An arginine juts from one of the helices of this target, the small ribosomal subunit protein bS20 from Chloroflexota, right beside a patch of leucine and isoleucine side chains. The binder is a 117-residue nanobody. All structures here are computed, and the effect of each swap is judged from a model's prediction of the interface, not from an experiment.

Target: MSSAKSARVSERKRKKNAPLRTRAKSLITKSNRLIDENDIENAEITVSNAVIALDKAAQKGAIHKNNAARRKSRVVNKLNKVKAESQK

Starting nanobody: QVQLQESGGGLVQPGGSLRLSCAASGSSISDYFMGWYRQAPGKQRELVAAISDTGGANYADSVKGRFTISRDNAKNTVYLQMNSLKPEDTAVYYCTASELFSVGIYWGQGTQVTVSS

Numbering runs straight along each chain, with no antibody scheme, and every swap is in the binder. That arginine is target R23. At the start it forms a salt bridge with binder D53, while binder F33 lies across target R23, L27 and N49. The nanobody's framework joins in too, with Y37 against target I45 and R45 paired with target E41.

The first mutant combines A57F in CDR2 with S102K in CDR3, and predicted binding stays about the same. Position 57 only grazes target I52, whether it is alanine or phenylalanine. Position 102 hydrogen bonds to target K30 through its backbone, which lysine can do as well as serine. Neither swap is kept.

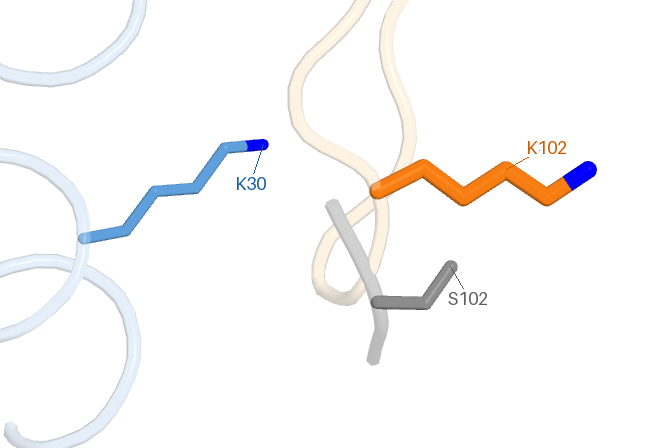
S102K beside target K30, with the old side chain in gray, the new one in orange and target residues in blue. Here and below, any dashes link polar atoms that lie close in one sampled model; some don't hold up in repeat predictions, and the text doesn't count them.

With D53E and N58H, both in CDR2, the model again sees no real change in affinity. The longer glutamate keeps the salt bridge to target R23 and also rests against it. Histidine at 58 stays against target I52 but lacks the asparagine's hydrogen bond to target S48. The starting design remains the best so far.

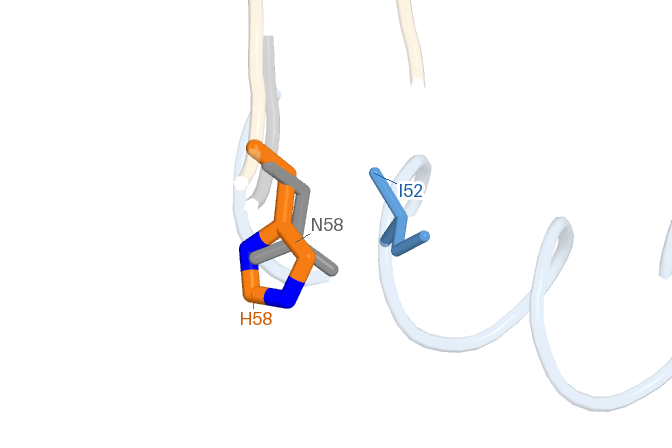
N58H near target I52, with the old binder laid onto the new pose.

Another CDR2 pair, S52N and A57P, is predicted to impair binding. Both original residues only brush target I52, and the model cannot place the mutant with confidence, so there are no new contacts to read. Proline may strain the loop, or asparagine may fit poorly, but the two can't be told apart here.

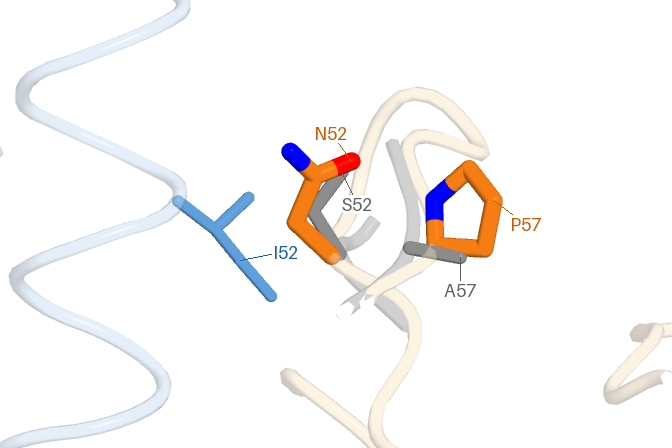
S52N and A57P near target I52, with the mutant laid onto the earlier design's pose.

N58R on its own leaves expected affinity where it was. Arginine gives up the hydrogen bond to target S48 and lies along target V51 and I52 instead. As with histidine, contact with I52 survives, which suggests that this particular hydrogen bond is dispensable.

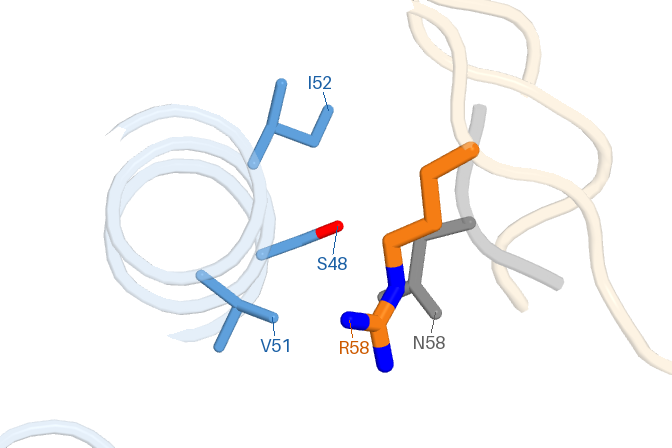
N58R with target S48, V51 and I52.

Next come S98Q and V103Q in CDR3, and together they are predicted to improve binding. Serine 98 had a hydrogen bond to target K30, whereas glutamine lies against target I45 and T46 and hydrogen bonds to T46 and N49. At 103, a valine that only skimmed target K30 and R33 becomes a glutamine bonded to R33. Binder N58 loses its bond to target S48 along the way.

Glutamine's reach and amide tip plausibly suit a surface where polar and greasy groups alternate, though neither swap is tested alone. Both go forward in the best design so far.

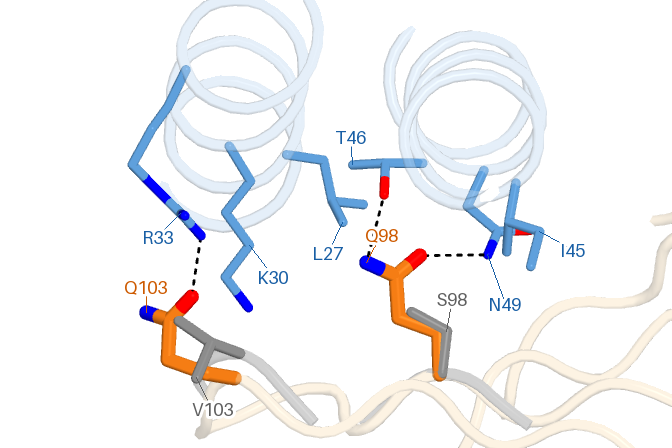
S98Q and V103Q among target L27, K30, R33, I45, T46 and N49.

Pairing F33L in CDR1 with D53N in CDR2 gives a large predicted loss. In the best design so far, F33 covers target L27, N49 and I52, and D53 pairs with target R23. The mutant has no reliable placement. It gives up a broad ring and a negative charge at once, and either could be responsible.

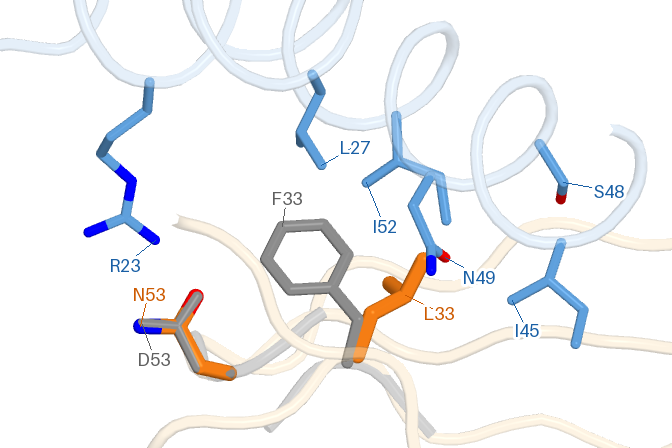
F33L and D53N with target R23, L27, I45, S48, N49 and I52, the mutant laid onto the earlier design's pose.

F33S with G56Y is also far less likely to bind, by the model, which again settles on no trustworthy pose. Serine is too small and polar to cover target L27, N49 and I52 as the ring did. Tyrosine, meanwhile, replaces a CDR2 glycine at the fringe of target I52, and its bulk could be a separate problem.

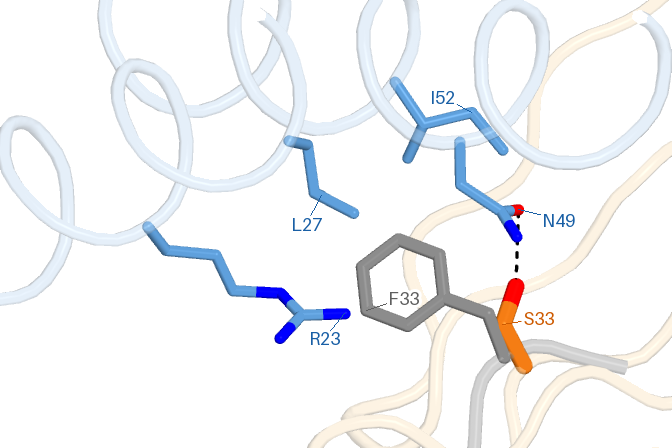
F33S with target R23, L27, N49 and I52.

I51E and A57T, back in CDR2, are expected to enhance affinity. Their own contacts don't explain it: residue 51 only grazes target I52 before and after, and the new threonine merely edges up to the same residue. Elsewhere, binder F33 gains contact with target R23, N58 recovers its bond to target S48, and L100 meets target L27. The pair may help indirectly by adjusting how the loops sit, and both swaps are carried forward.

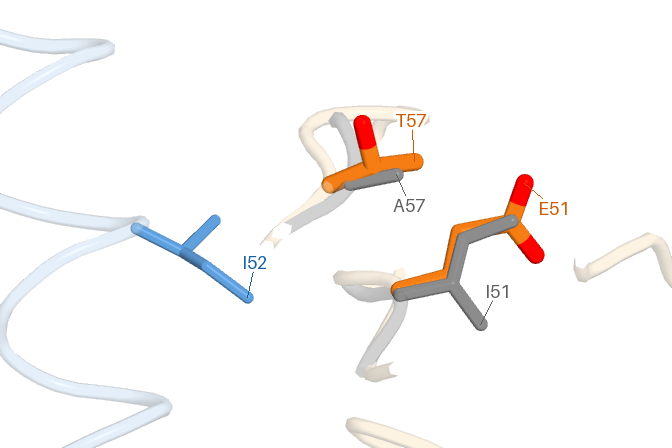
I51E and A57T beside target I52.

Combining F33L with T96D, at the base of CDR3, is predicted to diminish binding sharply. Leucine still touches target L27 and N49 but misses R23 and I52. Aspartate stays against target I45 as threonine did, putting a charge next to a hydrocarbon side chain, which is usually costly. Binder R45 also loses its salt bridge to target E41, and L100 comes off target R23 and L27. Either swap may contribute.

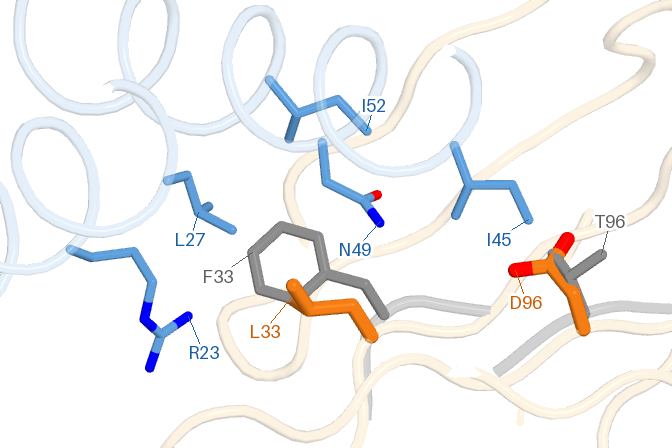
F33L and T96D with target R23, L27, I45, N49 and I52.

The single CDR3 swap G104N brings a predicted gain. Glycine made no lasting contact and asparagine only brushes target K30, so the effect is probably indirect, perhaps through a less flexible loop. Binder Y37 now rests on target E44, Q44 hydrogen bonds to target S86, and Q103 reaches target L27. In exchange, binder F33 leaves target I52, L100 leaves target L27, and S102 drops its backbone bond to target K30. G104N joins the best design so far.

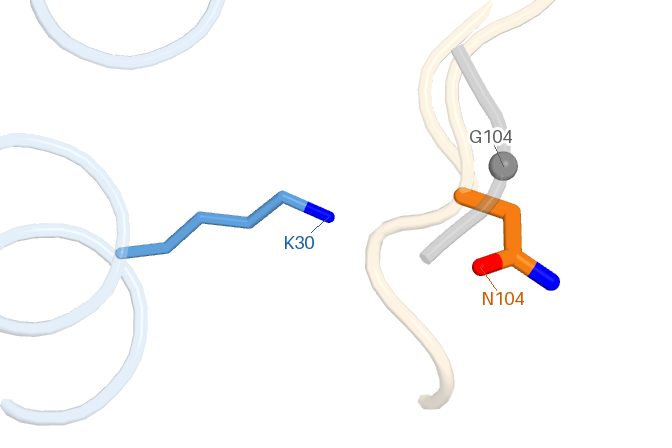
G104N next to target K30.

A50L, in CDR2, is expected to reduce affinity by a wide margin. Alanine sat just within reach of target S48, N49 and I52, and leucine presses directly on S48 and I52. That looks like extra packing, but binder Y37 loses both its contact and its hydrogen bond with target E44, and Q44 loses target S86. The larger side chain likely acts as a wedge, disturbing the framework's fit.

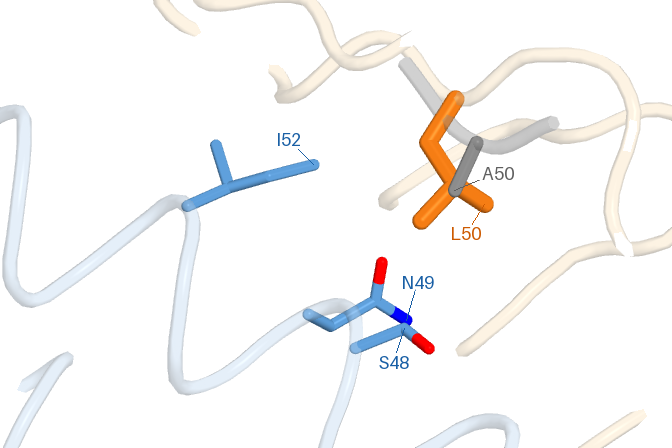
A50L against target S48, N49 and I52.

Made alone, F33L is predicted to impair binding. Leucine keeps target L27 and N49 but no longer reaches R23, whose long, flat-tipped side chain is a good partner for a ring. Binder Q44, L47 and Q98 also lose contacts with target S86, S48 and I45, respectively. This isolates a cost for leucine here, apparently because it covers less of the patch without making up for it elsewhere.

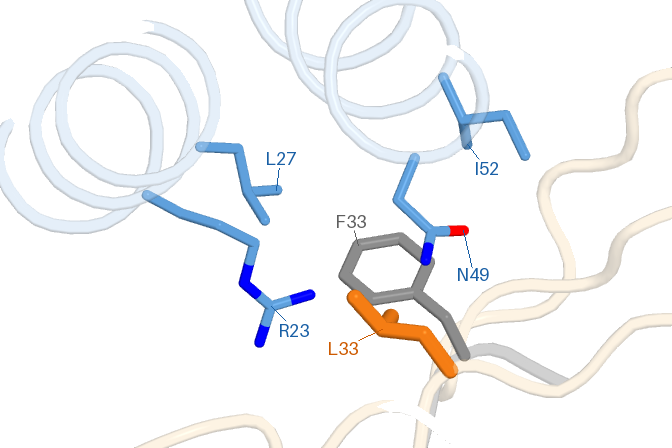
F33L with target R23, L27, N49 and I52.

When S30F accompanies F33L in CDR1, the predicted loss is large. Leucine again misses target R23, and binder Q98 again comes away from target I45. Residue 30 has no consistent contact as serine or phenylalanine, so the contacts don't explain why this mutant fares worse than F33L alone.

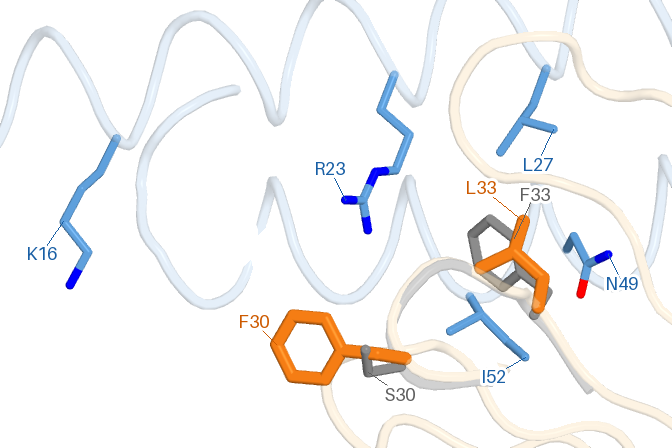
S30F and F33L with target K16, R23, L27, N49 and I52.

S30A makes no appreciable difference to predicted binding. Neither side chain engages the target in a sustained way, and the serine's hydroxyl seems unneeded. The swap is not kept.

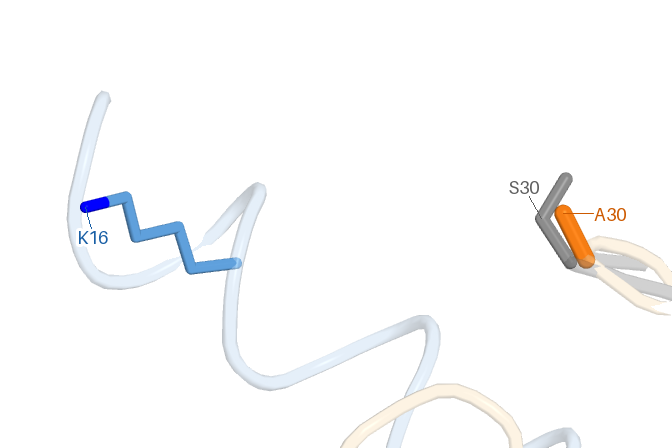
S30A with target K16.

For S102F in CDR3, expected affinity is likewise unchanged. Serine and phenylalanine both just skim target K30, so the ring adds no real packing, and binder Q44 loses a hydrogen bond to target Q87. The best design so far stands.

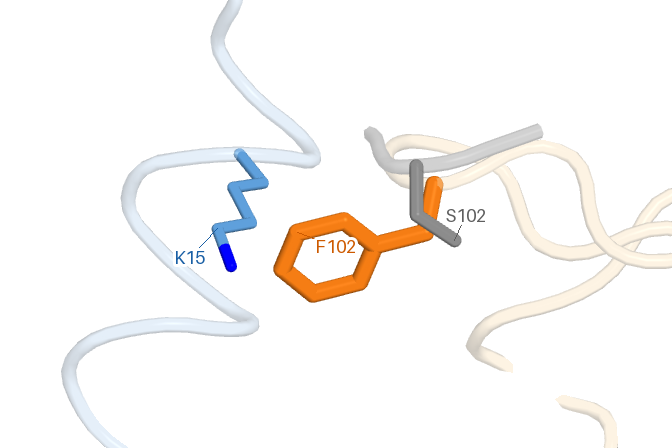
S102F with target K15.

F33V with I105L in CDR3 comes out about as likely to bind, by the model, as the best design so far. Leucine 105 touches target N42 just as isoleucine did, but the whole pose shifts. Valine 33 sits on target I45 and N49, leaving R23 and L27. Binder Y37 moves from target E44 and I45 to E41, and L47 makes a backbone hydrogen bond to target E44. So a ring at 33 is not indispensable, possibly because the nanobody can reseat itself. Neither swap is kept.

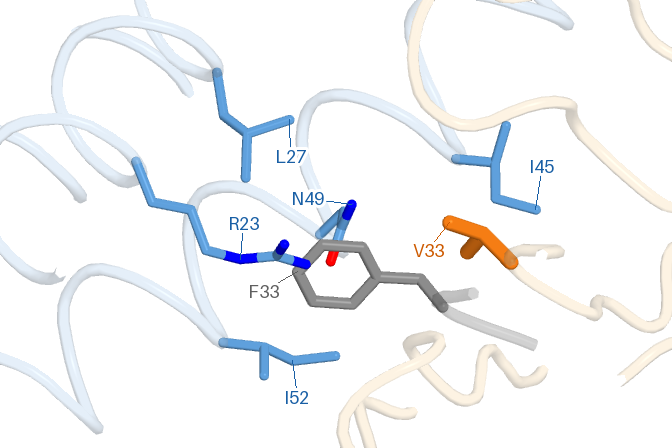
F33V with target R23, L27, I45, N49 and I52.

The best design overall carries I51E, A57T, S98Q, V103Q and G104N. It is predicted to bind far better than the start, with a confidently modelled interface.

Final nanobody: QVQLQESGGGLVQPGGSLRLSCAASGSSISDYFMGWYRQAPGKQRELVAAESDTGGTNYADSVKGRFTISRDNAKNTVYLQMNSLKPEDTAVYYCTAQELFSQNIYWGQGTQVTVSS

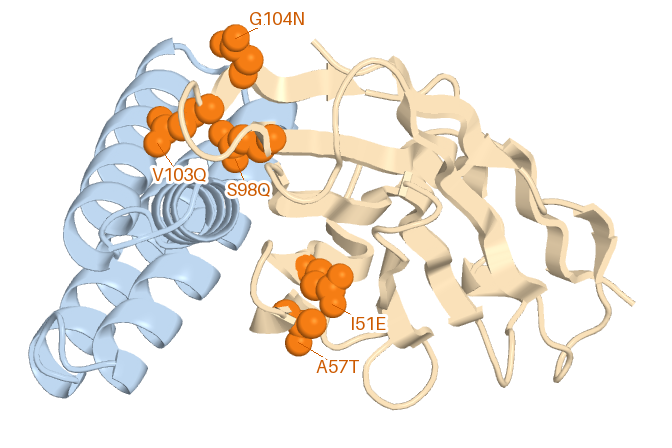
The final complex, with the target in pale blue, the binder in pale orange and the side chains that differ from the start as orange spheres.

What the predictions favor on this target is broad coverage of its helical face, with polar groups placed around the hydrophobic spots. Target R23, L27 and N49 are well served by phenylalanine at binder 33, with an acidic residue at 53 to pair with R23. Target I45 is surrounded by the uncharged side chains of binder Y37, T96, Q98 and W107. Glutamines at 98 and 103 are favored as a pair, with Q98 bonding to target T46 and N49, and Q103 ending up along target S26, L27 and K30. Binder R45 supplies the positive charge for target E41, and Q44 bonds to target S86 and Q87.

The model also prefers N104 and the E51 and T57 pair, probably for how they shape the loops, while positions 58 and 102 accept varied side chains. It argues against leucine at 33 and for keeping position 50 small. Serine at 33, bulky rings at 30 or 56, asparagine at 52 or 53, proline at 57 and aspartate at 96 all deserve caution, though each appears only in a double mutant.